Mutating a helical minibinder against an aldehyde-activating protein

The target is an aldehyde-activating protein from Roseomonas gilardii, and the sequence used may be a single domain of it.

Target sequence: MTILSLEGGCACGALRYAVAGRPFHASLCHCIDCRRAMGASPVAWFSLRPEEFRLLRGRMREFRSSAPVRRGFCADCGTGLTFRGETTPDEIDIATATLDDPAAVAPELHLWTSQALPWALAEDGLPRCRRGRGQD

The starting binder has 70 residues and meets the target with two helices.

Starting design: GLSYEELYKKYMKILDKYAKDYQKTYKLEKKVKEDGDDSPEIQAQIKIYKKRKAEMKREMQEIVAEMEAQ

Predicted complex (target, then binder):
């Protein structure tokens, strides 16, 4: 994947961030937790190291969606921005749709297609995992 | 020329400065809004910070291009 130097933010403009580095995962997640957290399905994510994500403005609140998982969102408008797992402390997932230029980081596969909504699973030729990465 | 690792470290240093200037600009603009202090001096300072942010953003883009060339 191409090395990133991009910015993004929340719906209300109060939160801005910068991302840098080479993403090592880019996916469309169909799982119910992402669907409920983001109010949409699927949700596109890309992964960087935590130090490669920098807040430029505003405050991010976190919601512990499960014992090992924290989801970051804009404190003012609620836009979902990040996903962090305690079992992968060197990774942060960023919501691709919150980038100013989301097309710069195209998804490479579908995750959790077993939970996909009937209208939401595109015939795009991308690999599909019924559950998590590598669980076909 | 600089190695990939040296370029990455240089990029991260500039990004850190960029984020700090971004936050300083935001805090100053917020103070103007809340306190009503819209003096020419404050507006000139905001312009200086915005110019520095644009230059750092261009510099970061140039470093990324050089890293990609290796």

The site is mostly strand, including target residues L4, S5, E7, A18 to A20 and R54 to R57. Target T2, I3 and R22 lie in loops, and E51 and E52 are helical. All structures and binding outcomes here are computed predictions, with no experimental measurement behind them. Each mutant is built from, and compared with, the best design so far, called the working design.

Mutant 1. Y8H/Q23I is inferior to the starting design by the score. Both positions are in helix 1, where Y8 hydrogen-bonds to target E52 and Q23 only grazes target L55 and L56. The mutant cannot be placed on the target with confidence, so its contacts are unknown. Histidine may be too short to replace the tyrosine hydroxyl, but the two mutations cannot be separated.

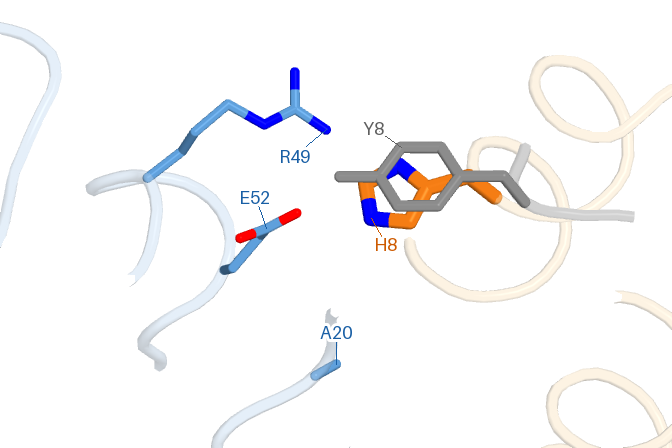
Y8H beside target A20, R49 and E52, with the old side chain gray, the new one orange and target residues blue. The close-ups each come from a single predicted structure, whose polar contacts are dashed; the text follows the consensus of the predictions, so the two can differ.

Mutant 2. M12E/A19W greatly reduces predicted binding. In helix 1, M12 lightly brushes target E51 and R54, and A19 does the same to target L55 and L56. No reliable complex emerges for the mutant. Glutamate could be repelled by target E51, and tryptophan could be too large for the space an alanine occupies. The starting design stays.

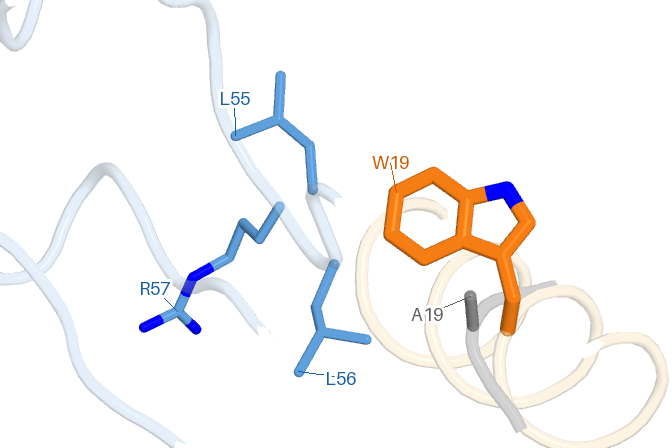
A19W laid onto the earlier design's pose, with target L55, L56 and R57.

Mutant 3. With Y22Q/E68N, predicted affinity is higher. In helix 1, Y22 lies against target L56 and R57, while Q22 keeps only L56. At the end of helix 2, N68 retains the packing and backbone hydrogen bond that E68 makes with target I3, and adds target T2. Elsewhere, binder M12 meets target E52, binder A19 meets target R54, and the backbone of binder Q23 hydrogen-bonds to that of target L56. Helix 1 may be seated more closely, though neither mutation can be credited alone. This becomes the working design.

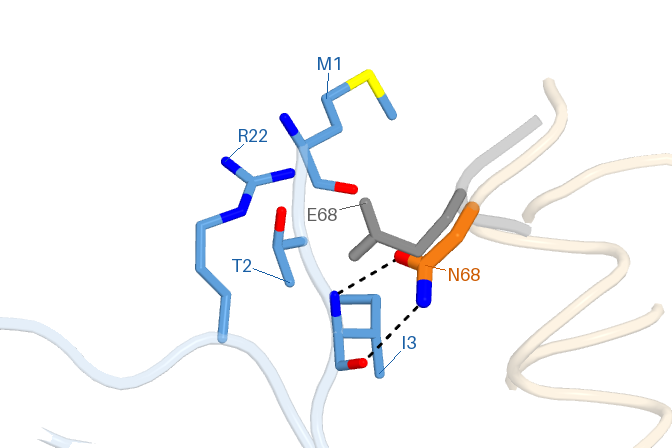
E68N with target M1, T2, I3 and R22.

Mutant 4. Predicted binding is reduced for Y18H/Q22V. Locally, little changes in helix 1: H18 hydrogen-bonds to target E7 and touches target L56 as Y18 does, and V22 rests on L56 as Q22 does. Farther off, binder Q61 gains a hydrogen bond to the backbone of target S5, but binder Y8 loses its bond to target E52 and binder M12 leaves target E51 and E52. These distant losses may explain the result.

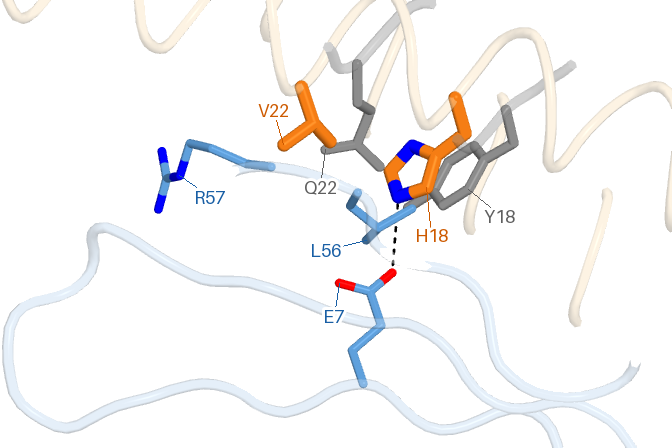
Y18H and Q22V with target E7, L56 and R57.

Mutant 5. A19Y gives a much lower predicted affinity. A19 sits against target R54, and with tyrosine there the binding mode becomes uncertain. This single mutation suggests that helix 1 passes too near the strand to fit an aromatic ring at position 19, which also agrees with the tryptophan in mutant 2.

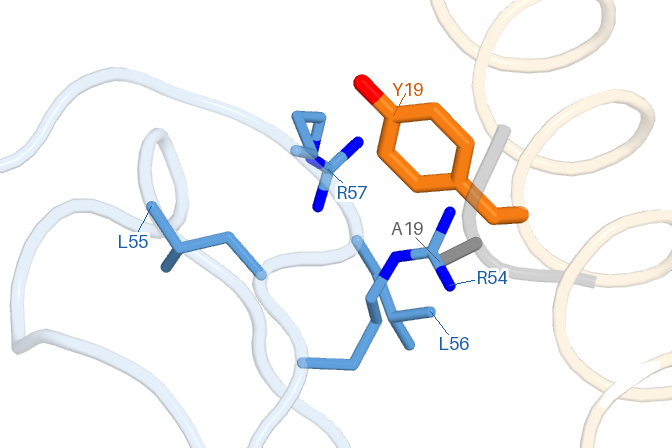
A19Y with target R54, L55, L56 and R57.

Mutant 6. L15K is inferior by the score. In the middle of helix 1, L15 packs against target R54, whereas the lysine mutant has no dependable docked position. An arginine offers a hydrocarbon stem for nonpolar packing but ends in a positive charge, so it plausibly suits a leucine neighbour better than a lysine.

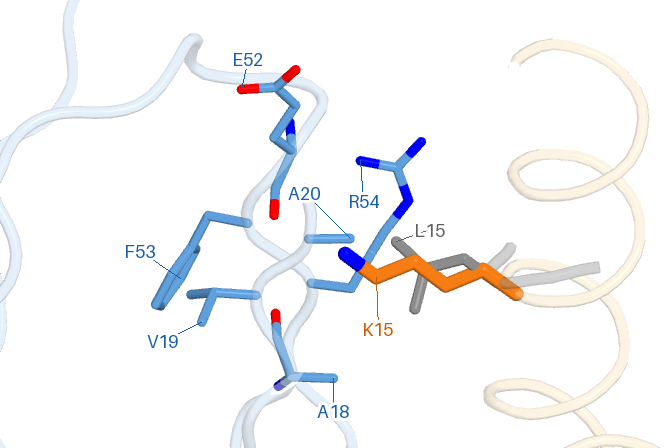
L15K laid onto the earlier design's pose, with target A18, V19, A20, E52, F53 and R54.

Mutant 7. Y8P sharply reduces predicted binding. The hydroxyl that bonds to target E52 is removed, and the modelled complex is no longer trustworthy. Proline also lacks the backbone NH that a helix needs, so distortion of helix 1 may matter as much as the missing contact.

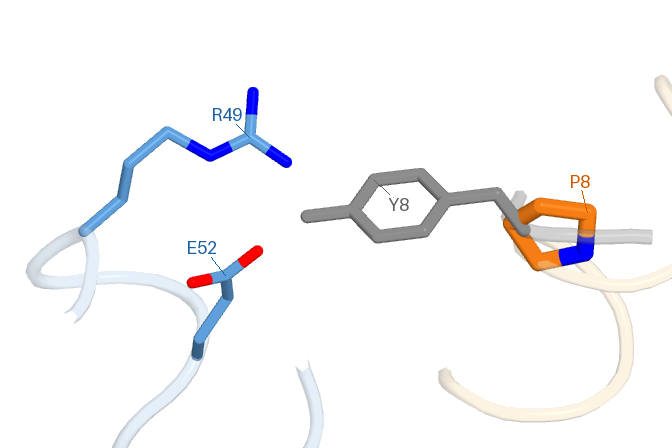
Y8P with target R49 and E52.

Mutant 8. For A19S/Y26V, predicted affinity is lower. S19 keeps the alanine's contact with target R54 and adds a hydrogen bond to the backbone of target L55. Farther along helix 1, V26 touches target R57 as Y26 does, and binder E29 gains a salt bridge to that arginine. However, binder Q23 loses its backbone bond to target L56 and its packing on L56 and R57. The new polar contacts apparently do not make up for this.

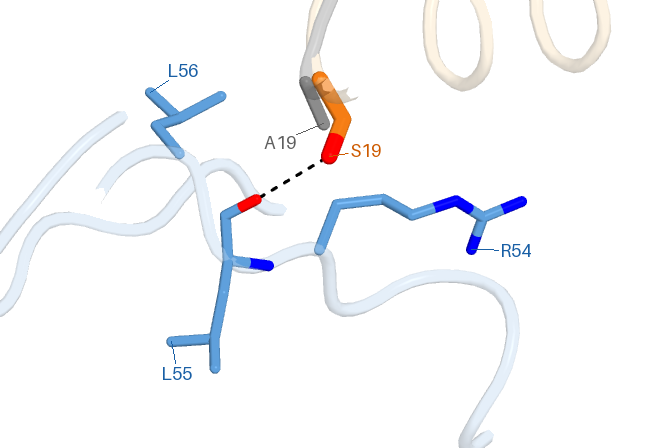
A19S with target R54, L55 and L56.

Mutant 9. Y18N/A19E is far inferior by the score. In the working design, Y18 bonds to target E7 and leans on target L56, and A19 touches target R54. No convincing complex is found for the mutant. Asparagine may not reach E7, and glutamate, although opposite in charge to R54, may be hard to accommodate so near the strand.

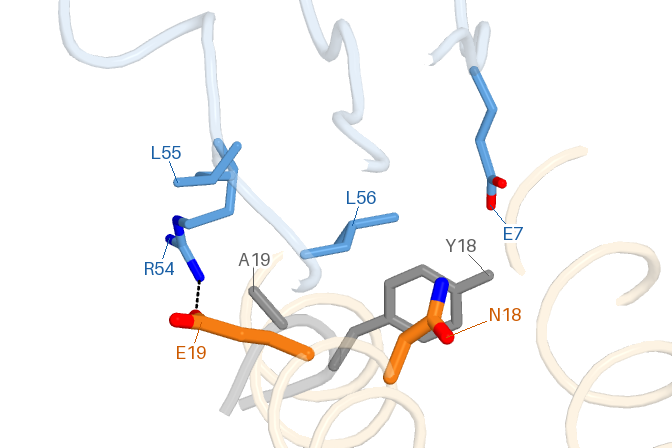
A19E and Y18N with target E7, R54, L55 and L56.

Mutant 10. Q23W/Y26D lowers predicted affinity. Q23 hydrogen-bonds to the backbones of target L56 and G58 and packs against target L56 and R57, while Y26 also lies on R57. The mutant's placement is too uncertain to read contacts from. Tryptophan may crowd the strand, or aspartate may be a poor substitute for a ring against the arginine.

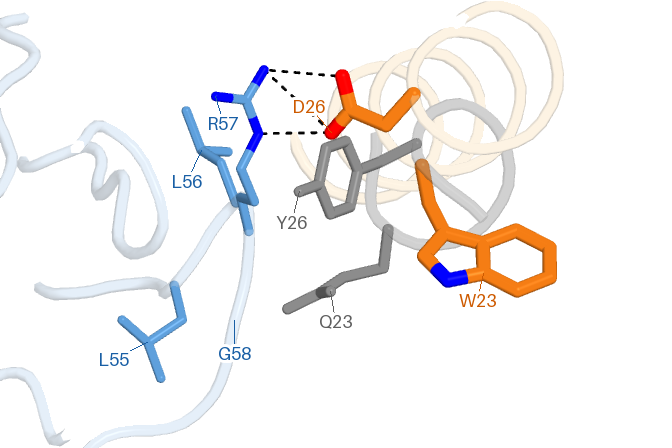
Q23W and Y26D with target L55, L56, R57 and G58.

Mutant 11. L15F improves predicted binding. Where leucine touches only target R54, phenylalanine spreads across target A18, V19, A20, E52 and R54. The small alanines probably leave a shallow surface that a flat ring covers well, with the arginine alongside. The gain belongs to this mutation alone, and F15 enters the working design.

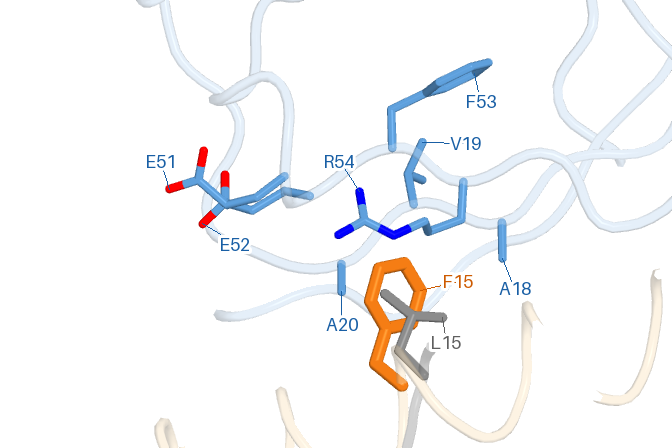
L15F with target A18, V19, A20, E51, E52, F53 and R54.

Mutant 12. Y11L/K17Q is superior by the score. In helix 1, Y11 hydrogen-bonds to target S5 and packs on S5 and A20, whereas L11 settles against target I3 and A20. Neither lysine nor glutamine at binder position 17 has a lasting target contact. Binder M12 trades target E51 for A20, binder F15 reaches target F53 and binder V64 reaches target L4, while binder Q23 loses its bond to target G58. Better nonpolar packing around L11 is a likely cause, though K17Q may contribute. Both mutations are carried forward.

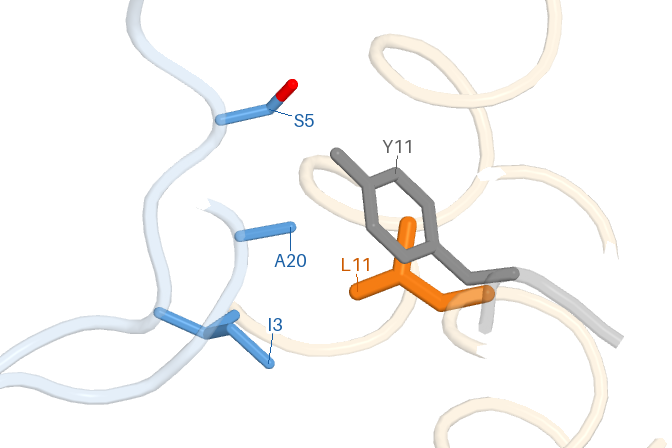
Y11L with target I3, S5 and A20.

Mutant 13. Under F15K/A19V, predicted binding falls steeply. The ring that spans target A18 to A20 and E52 to R54 is replaced, along with the alanine on target R54, and no credible binding mode remains. Lysine at position 15 is the natural suspect given mutant 6, but this pair cannot show what the valine does.

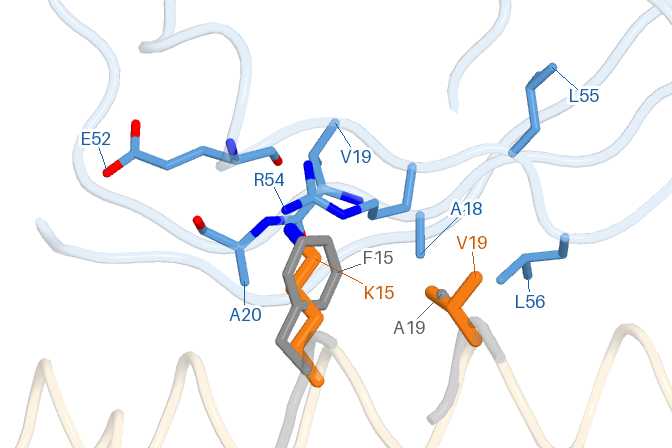
F15K and A19V laid onto the earlier design's pose, with target A18, V19, A20, E52, R54, L55 and L56.

Mutant 14. Y4F leaves predicted binding essentially unchanged. Near the start of helix 1, Y4 hydrogen-bonds to target R22, while F4, lacking the hydroxyl, packs against target I3. Binder N68 also gains contact with I3, but binder L11 loses it, and the salt bridge from binder K57 to target E7 disappears. The hydroxyl seems dispensable, and the working design keeps Y4.

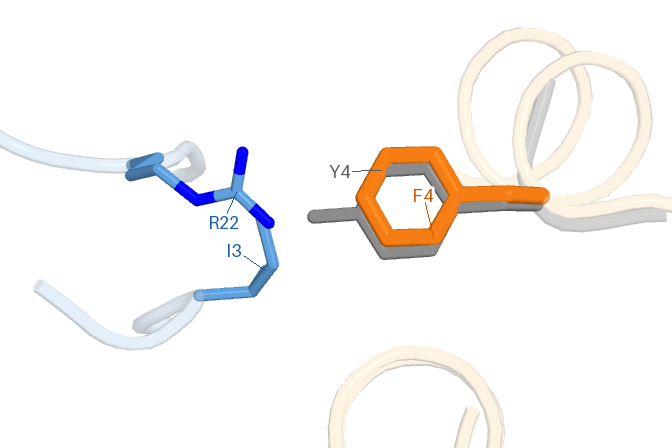
Y4F with target I3 and R22.

Mutant 15. Predicted affinity is much lower with L11K/Y26E. K11 gives up the leucine's packing on target I3 and A20 for a hydrogen bond to the A20 backbone and a salt bridge to target E52. E26 stays against target R57 and adds a salt bridge to it. Binder M12 shifts from target A20 to E51, binder F15 leaves target F53, and binder K57 loses its bridge to target E7. Charged groups are costly to strip of water, so the new pairs may not repay the lost nonpolar packing.

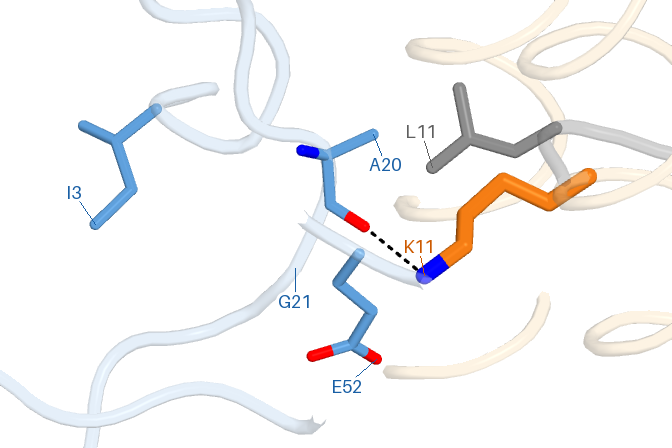
L11K with target I3, A20, G21 and E52.

Mutant 16. A19V/Q22Y raises predicted affinity. V19 touches target L56 as well as the R54 that alanine reaches. Y22, the starting residue restored, lies across target L56 and R57, where glutamine meets only L56. Binder F15 loses target F53 and binder Y18 loses target L56. The pair seems to cover the strand better, with valine small enough to fit, although the credit cannot be divided. Both mutations join the working design, and the valine's acceptance here points to F15K as the problem in mutant 13.

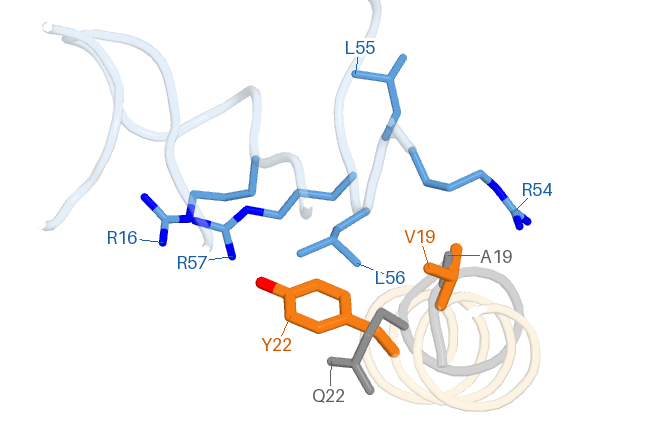
A19V and Q22Y with target R16, R54, L55, L56 and R57.

Mutant 17. By the score, Y4V/F15K is far inferior. Y4 only skims target I3 and R22, and V4 has no persistent contact. Of the broad patch under F15, K15 keeps packing only on target A20. It hydrogen-bonds to the backbone of target E51, but places its positive charge near target R54. Binder L11 moves from target I3 to A20, and binder Y18 regains target L56. Lost ring packing and charge repulsion are the likely causes, consistent with both earlier lysines at position 15, though Y4V is not tested alone.

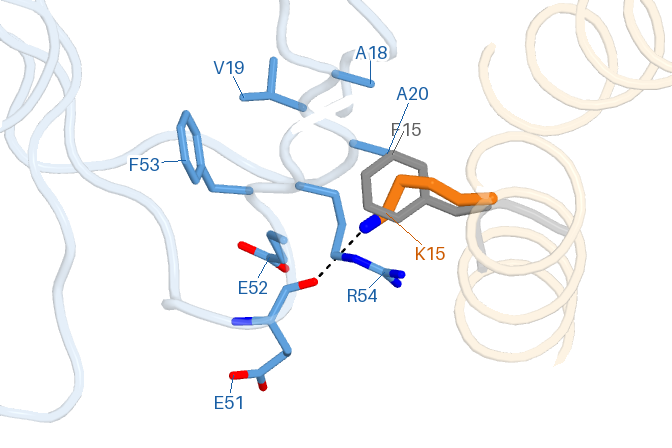
F15K with target A18, V19, A20, E51, E52, F53 and R54.

The best design overall is mutant 16, which differs from the start by Y11L/L15F/K17Q/A19V/E68N. It is far superior to the starting design by the score, and its interface is predicted with confidence.

Final design: GLSYEELYKKLMKIFDQYVKDYQKTYKLEKKVKEDGDDSPEIQAQIKIYKKRKAEMKREMQEIVAEMNAQ

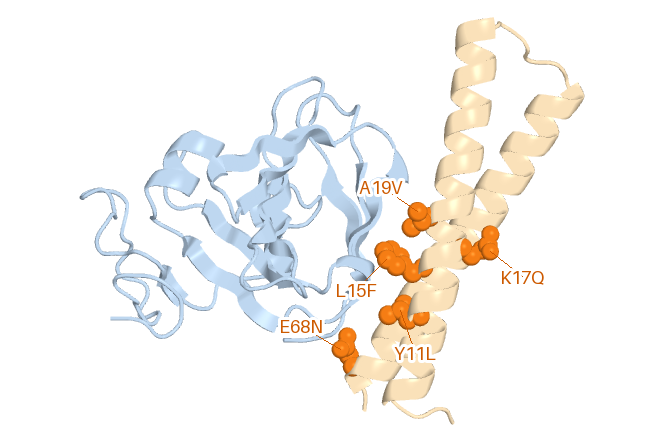
The whole final complex, with the target pale blue, the binder pale orange and side chains that differ from the start as orange spheres.

The predictions favor a helix that lays nonpolar side chains along the target's strands. The clearest preference is for phenylalanine at binder position 15, covering target A18 to A20, E52 and R54. Mutations made in pairs also support leucine at 11 by target I3, a compact valine at 19 on target R54 and L56, and tyrosine at 22 over target L56 and R57. Binder M12 and Y26 extend this packing onto target A20 and R57, respectively, and helix 2 gathers around target I3 with V64, M67 and N68.

Around this core, the favored design keeps hydrogen bonds from binder Y8 to target E52 and binder Y18 to target E7, and from binder Q23, Q61 and N68 to the target backbone. Salt bridges join binder D16 to target R54 and binder K57 to target E7, though most of these polar contacts are not tested individually. Binder position 4 accepts tyrosine or phenylalanine. The predictions disfavor lysine at 15, large aromatic residues at 19 and proline at 8. They also caution against giving up close packing for extra salt bridges or hydrogen bonds, even on a site with this many charged residues.